# A helical minibinder against a ChrR-like cupin domain

A tyrosine lies on one strand of the target, a bacterial ChrR-like cupin domain-containing protein, beside a patch of leucines and phenylalanines. The starting design, an 86-residue minibinder, laid its first helix across this tyrosine and its second over the patch. All structures and outcomes described here were predicted by computer and judged at the binding interface, and none was measured.

Target sequence: MFRFDMSTIEWTHFQGSPRFDYHIDYAIAVLGAQPDIGVIDLLVKWAPNAYCHYHRHLAATTTLVLGGEQNLYETTNTGETIHKVRKAGDYALSPGGDLHMEQAGPDGALIFFGFVSADGRLFETLDKDHNTLATATVQEWAAGNIDGGRRTSIG

Starting design: SEFYRDRSFKRIKRKLQRNSDGSSDADSAKALLKLIYDNFSDETLKRFLKRMKENGVLEALKDFLKKNGLDEELERTLRIEAKIDQ

Modelled complex:
Amino acid sequence: MFRFDMSTIEWTHFQGSPRFDYHIDYAIAVLGAQPDIGVIDLLVKWAPNAYCHYHRHLAATTTLVLGGEQNLYETTNTGETIHKVRKAGDYALSPGGDLHMEQAGPDGALIFFGFVSADGRLFETLDKDHNTLATATVQEWAAGNIDGGRRTSIG
Amino acid sequence: SEFYRDRSFKRIKRKLQRNSDGSSDADSAKALLKLIYDNFSDETLKRFLKRMKENGVLEALKDFLKKNGLDEELERTLRIEAKIDQ
């Protein structure tokens, strides 16, 4: 069941650790899920100029920027970094496989993400050497088992 | 890119038009729309609504808002729609 009242949304905060040399400060809330068909909708908010973790998407993702600015620093197949910018009102669909990090603009960011996963996996958090530190799944997050970065902060 | 935006609007259109046996589908669409309307400035909403009109989704949006009792959102939409070409 989706939550209409923003004041009752349960936020899970993700923060940096010595493992990461960039400023991480964002929070995730589950708006609703249908785990049996691999569907989960998230709301994500970033502090001003803060990053999320470097990650690879494993599910088809619909993105809608509700407020602020999303700066994507996407790694291409040749290792080159492409900078894409999305602002409030911008809407995108990706089939999955994107490898990137996102940085909020000076006023932060508020972004809706809709996921459709074939195998229950959503994205994997990576270190600078591209080792997988954690994998997010529909089942865990729908059940309220959101790590809050605990598995990615060890180090 | 404009290509990804067009496909995304078609997904929104399907969500808005589905009001079938999943009460969660209607609730999901209402939740998303409330987030949009609560967080979009009139300027941002104008750009969003212009794109929805260009992609043939705007009438479905208005019908959904009316059917689901989102009267304030509908009134705001109609006011901004009148200004899309200004």

At each step, replacements were made in the best design so far, and the variant was compared with that design.

## The second helix and its neighbours

The first step, S24E, ranked better and was carried forward. Ser24, in the binder's second helix, had only grazed target Gln34, and the longer, acidic glutamate made no lasting target contact. The contacts therefore did not explain the gain.

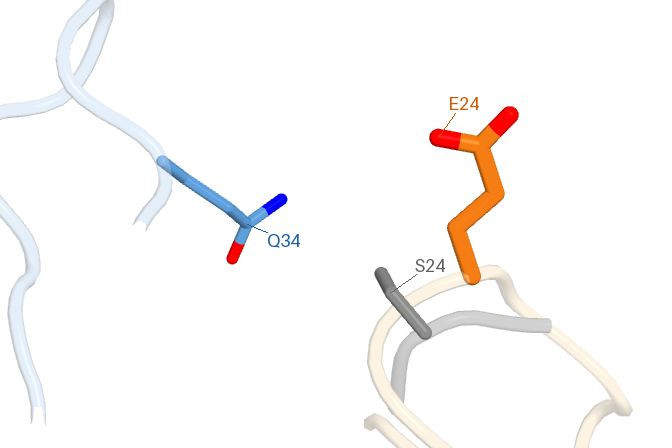
S24E near target Gln34, with the old side chain in gray, the new one in orange and target residues in blue. The close-ups each come from a single predicted structure, whose polar contacts are dashed; only those that persist from model to model count as bonds in the text.

With R5D and I36D, the modelled interface deteriorated sharply, and the variant could not be placed reliably on the target. Arg5 had only brushed target Tyr91, whereas Ile36 had rested against target Leu64. A carboxylate beside that leucine would probably be costly to bury, although the two replacements were not tested separately.

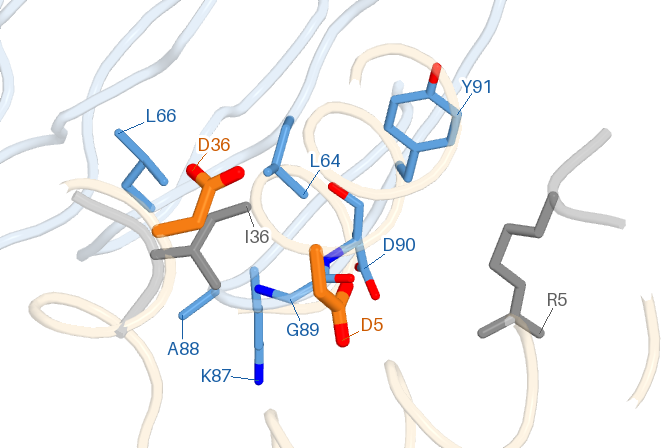
I36D and R5D, overlaid on the earlier pose, with target Leu64, Leu66 and Tyr91.

Y37V alone was expected to give a much weaker binder. Tyr37, in the second helix, had made no persistent target contact, yet the valine variant had no dependable binding position. The contacts offered no explanation; the aromatic ring may have supported the binder's own fold.

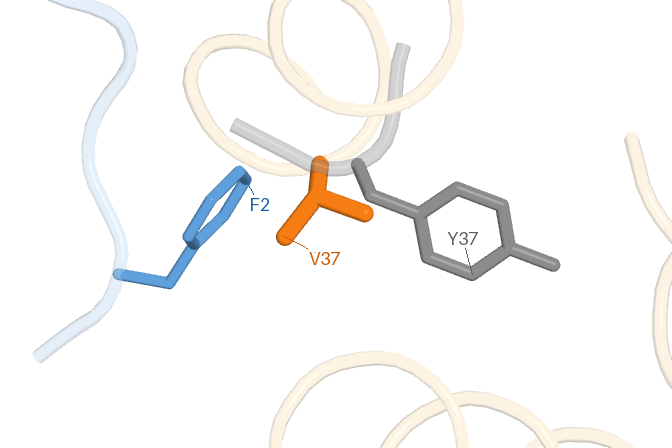
Y37V, shown with target Phe2.

The pair D25N and L32N was far less likely to bind, by the model, and its placement was uncertain. Asp25 had held no regular target contact, but Leu32 had leaned on target Phe112. Exchanging that leucine for a small polar amide plausibly removed useful hydrophobic packing.

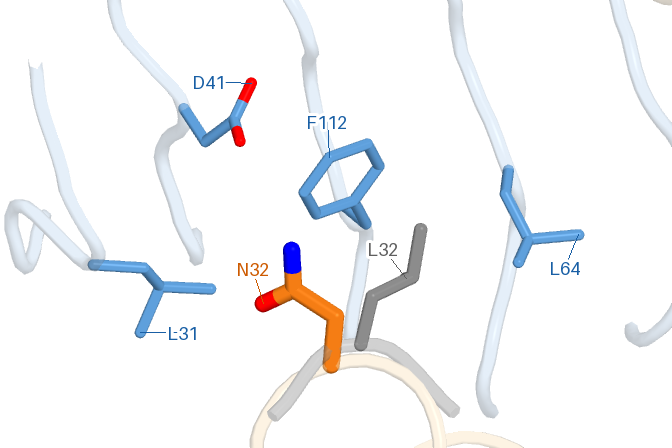
L32N among target Leu31, Asp41, Leu64 and Phe112.

R11L with L32E also ranked far worse, leaving no trustworthy complex. Arg11, in the first helix, had lain along target Thr62 and Leu93, while the glutamate put a charge at the position facing target Phe112. Both polar replacements of Leu32 thus accompanied large losses, suggesting a need for a nonpolar side chain, though neither was isolated.

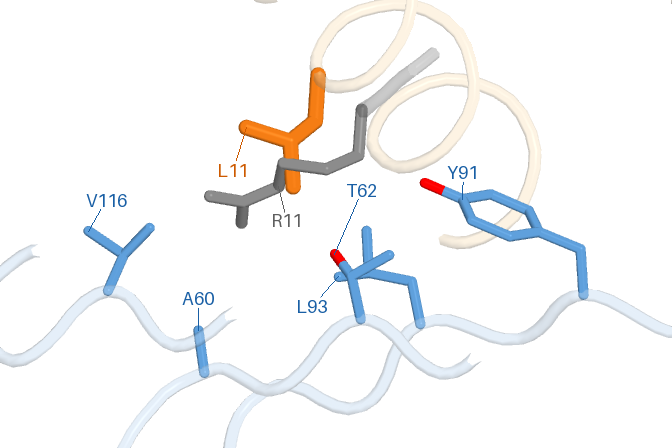
R11L, overlaid on the earlier pose, with target Ala60, Thr62, Leu93 and Val116.

## The edges and the hydrophobic centre

The next step, F3Y with F48H, made the modelled interface much worse and left the binding position unresolved. Phe3 had stayed clear of the target, and Phe48, in the third helix, had only skimmed target Leu64 and Gly89. Such light contacts explained little, but making both rings more polar may have disturbed the binder's internal packing.

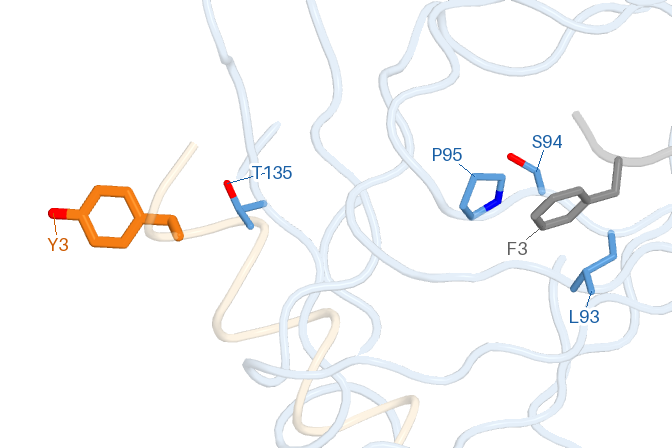
F3Y, overlaid on the earlier pose, near target Leu93, Ser94 and Pro95.

Combining S1P and L35V gave a design expected to bind far more weakly, with no reliable placement. Ser1, at the binder's terminus, had formed no stable target contact, whereas Leu35 had nestled among target Met6, Leu43 and Leu66. Valine is shorter and less suited to helices, making it the likelier cause.

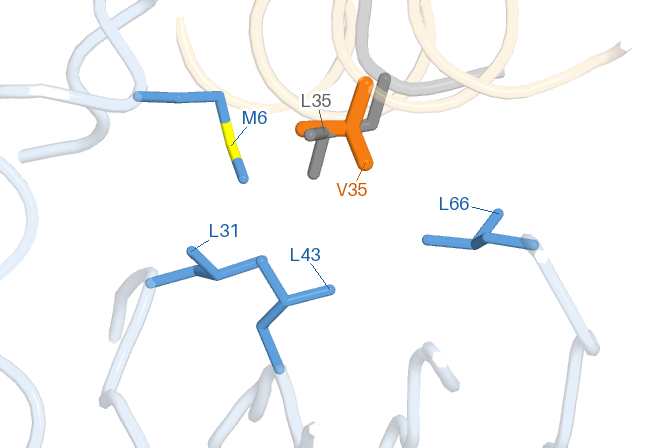
L35V among target Met6, Leu31, Leu43 and Leu66.

S8E and F9R together ranked far below the best design so far, and the model could not settle on a complex. Both positions lay in the first helix, with Ser8 against target Tyr91 and Ala92, and Phe9 against the same tyrosine. Long charged side chains probably suited this close, largely nonpolar contact poorly.

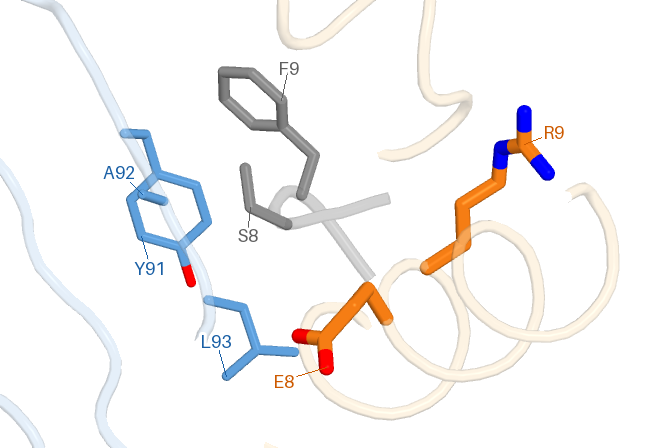
S8E and F9R, overlaid on the earlier pose, beside target Tyr91, Ala92 and Leu93.

By the model, F9P with A31N was much less likely to bind, and its position was again doubtful. Phe9 had met target Tyr91, and Ala31 had sat against target Phe4. Proline removes the aromatic ring and tends to break helices, while asparagine adds polar bulk beside a phenylalanine. Either could have caused the loss.

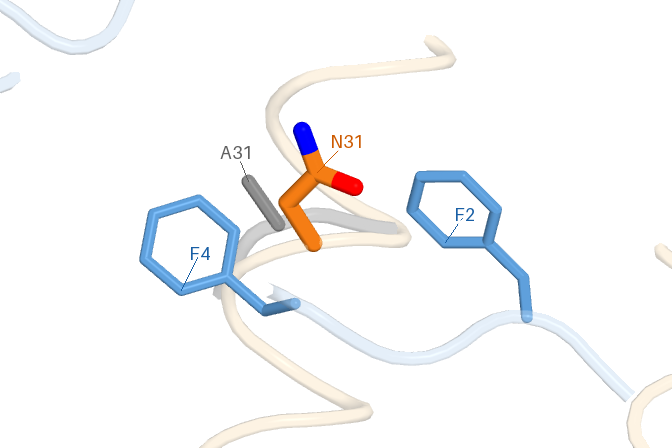
A31N beside target Phe2 and Phe4.

D25N, this time paired with L35I, ranked worse and yielded no dependable placement. Asp25 had lacked a lasting target contact, which pointed tentatively to position 35. Isoleucine matches leucine in size but branches nearer the backbone, and may have fitted less well among target Met6, Leu43 and Leu66.

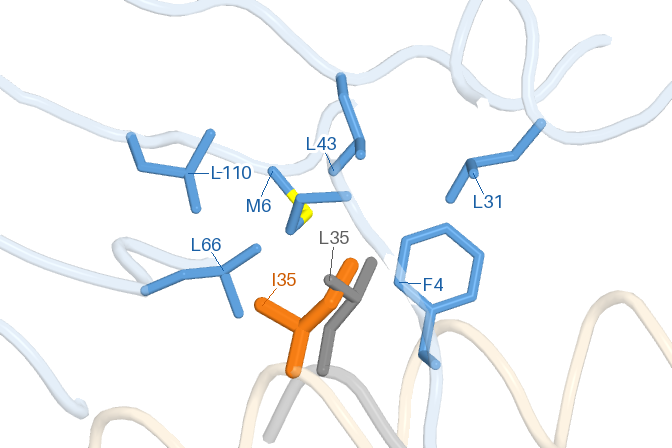
L35I with target Phe4, Met6, Leu43, Leu66 and Leu110.

## Around target Asp41

The modelled interface deteriorated with S28D alone. In the best design so far, Ser28 of the second helix had formed a hydrogen bond with target Asp41; the variant could not be positioned with confidence. Aspartate would normally be unable to donate that bond and would bring two negative charges together, a plausible reason for the loss.

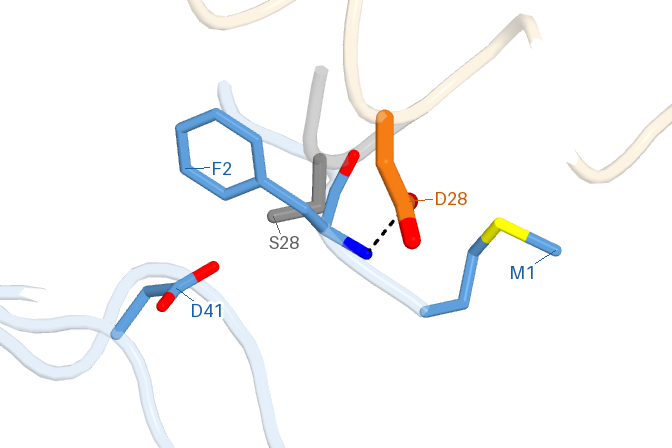
S28D with target Met1, Phe2 and Asp41.

S28N with L35Q was predicted to be a much weaker binder, with no well-defined complex. Asparagine could in principle replace the serine's hydrogen bond to target Asp41, though with different geometry. Glutamine brought a polar amide to the position surrounded by target Met6, Leu43 and Leu66. Their separate effects remained unknown.

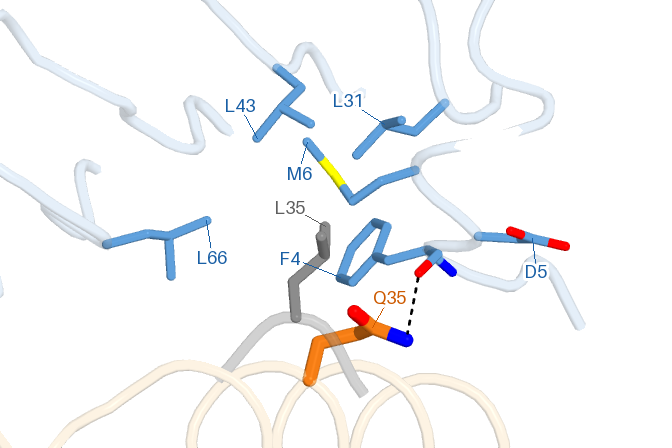
L35Q among target Phe4, Met6, Leu31, Leu43 and Leu66.

The combination of L35I and F40P was less likely to bind, by the model, and its placement was unreliable. Besides reshaping the side chain at position 35, it removed a ring, in the loop after the second helix, that had covered target Leu66 and Gly89. Every variant lacking Leu35 had now lost ground, although each carried another replacement.

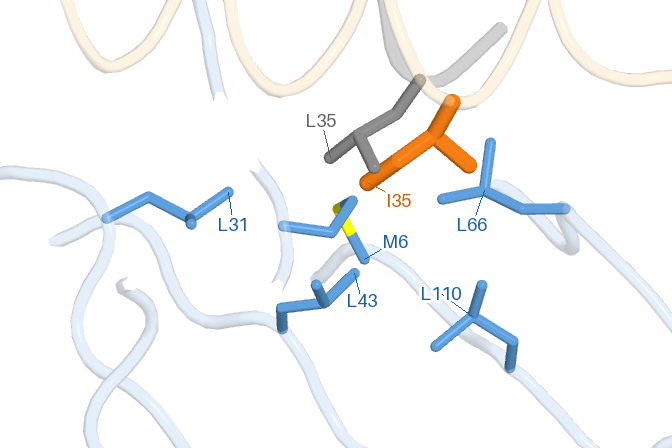
L35I near target Met6, Leu31, Leu43 and Leu66.

E2Q with K15E ranked worse, and no credible binding position emerged. Glu2 had not engaged the target consistently, but Lys15, in the first helix, had formed a salt bridge with target Asp41. Reversing that charge probably turned attraction into repulsion, in keeping with the result for S28D.

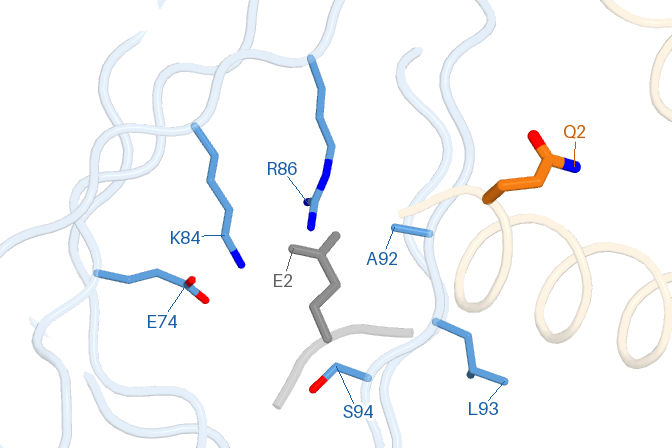
E2Q, overlaid on the earlier pose, near target Glu74, Lys84 and Arg86.

## Along the strand carrying target Tyr91

With S8A and I12M, the modelled interface improved greatly, and both replacements were carried forward. Ser8 had touched target Tyr91 and Ala92; Ala8 kept those contacts, reached target Leu93 and made a backbone hydrogen bond to the tyrosine. Met12 rested on that tyrosine, as Ile12 had. Elsewhere, binder Glu24, Lys34 and Phe40 gained contacts with target Gln34, Phe4 and Leu64, respectively. A small, helix-favouring alanine may have seated the helix more closely, but this step could not divide the credit.

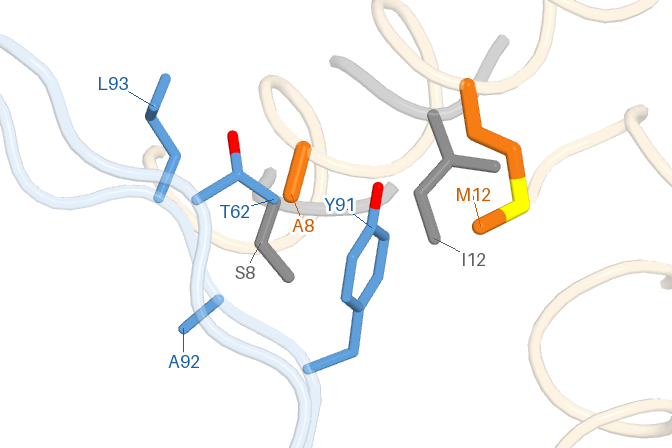
S8A and I12M with target Thr62, Tyr91, Ala92 and Leu93.

R47N ranked about the same and was not retained. Arg47, in the third helix, had hydrogen-bonded to the backbone of target Ala88, whereas the shorter asparagine kept no contact. Binder Arg11 gained a contact with target Val116, and Glu24 lost its contact with target Gln34. The arginine's hydrogen bond appeared dispensable.

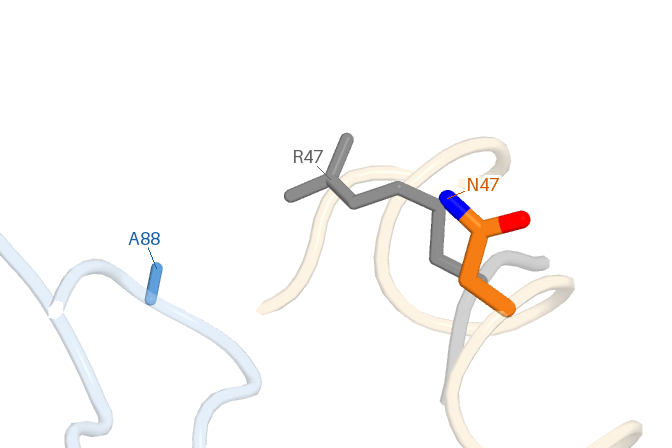
R47N beside target Ala88.

R11F with E24D was expected to give a stronger binder, and this variant became the best design so far. Arg11 had hydrogen-bonded to target Thr62 and lain against target Leu93. Phe11 gave up the hydrogen bond but fitted against target Ala60, Thr62, Leu93 and Val116, a mostly nonpolar surface suited to an aromatic ring. Asp24 lost the glutamate's contact with target Gln34. The broader packing at position 11 was the likelier source of the gain, though it was not isolated.

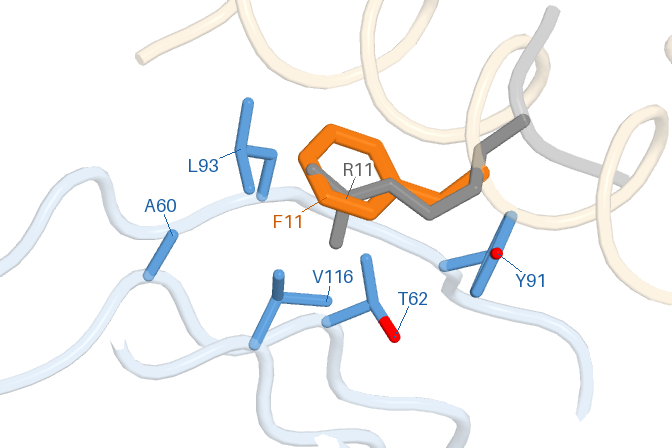
R11F among target Ala60, Thr62, Tyr91, Leu93 and Val116.

A8S, restoring the original serine, ranked far worse. Ser8 kept the alanine's backbone hydrogen bond to target Tyr91 and its contacts with that residue, Ala92 and Leu93. However, binder Tyr4 lost its backbone-to-backbone hydrogen bond with target Leu93. The added hydroxyl may have shifted the helix or been unfavourable to bury. This single replacement showed that Ala8 mattered in this design.

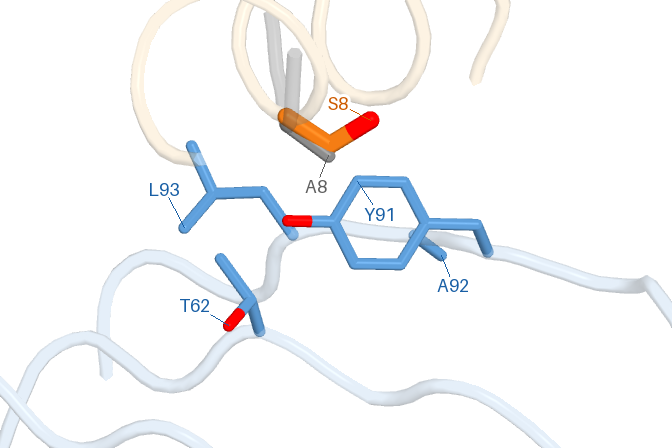
A8S with target Thr62, Tyr91, Ala92 and Leu93.

## The interface as a whole

The best design overall carried S8A, R11F, I12M and S24D relative to the start. It ranked far better than the starting design, and its interface was predicted with confidence.

Final design: SEFYRDRAFKFMKRKLQRNSDGSDDADSAKALLKLIYDNFSDETLKRFLKRMKENGVLEALKDFLKKNGLDEELERTLRIEAKIDQ

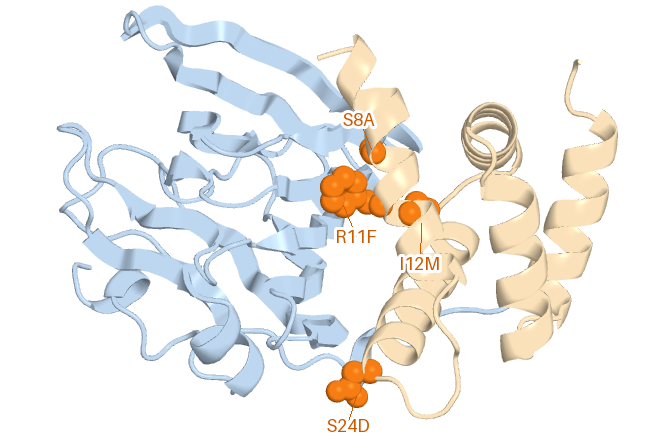
The final complex, with the target in pale blue, the binder in pale orange and side chains that differ from the start as orange spheres.

Along the target strand from Tyr91 to Leu93, the predictions favoured a closely seated, largely nonpolar first helix. They preferred alanine to serine at binder position 8, with Tyr4 bonded to the target backbone. The best design placed Phe9 and Met12 against target Tyr91, and Phe11 over target Ala60, Thr62, Leu93 and Val116, although their individual contributions were not established.

Across the hydrophobic patch, the predictions favoured keeping binder Ala31 against target Phe4, Leu32 against target Phe112, Leu35 against target Leu43 and Leu66, and Ile36 and Phe40 against target Leu64. This evidence came from paired replacements. Target Asp41 was best met by a positive charge at binder position 15 and a serine hydroxyl at position 28, while binder Arg47 seemed optional.

The predictions argued against acidic residues facing target Asp41, polar side chains or prolines at the hydrophobic contacts, and valine or isoleucine in place of binder Leu35. They also favoured retaining binder Tyr37, despite its lack of a lasting contact with the target.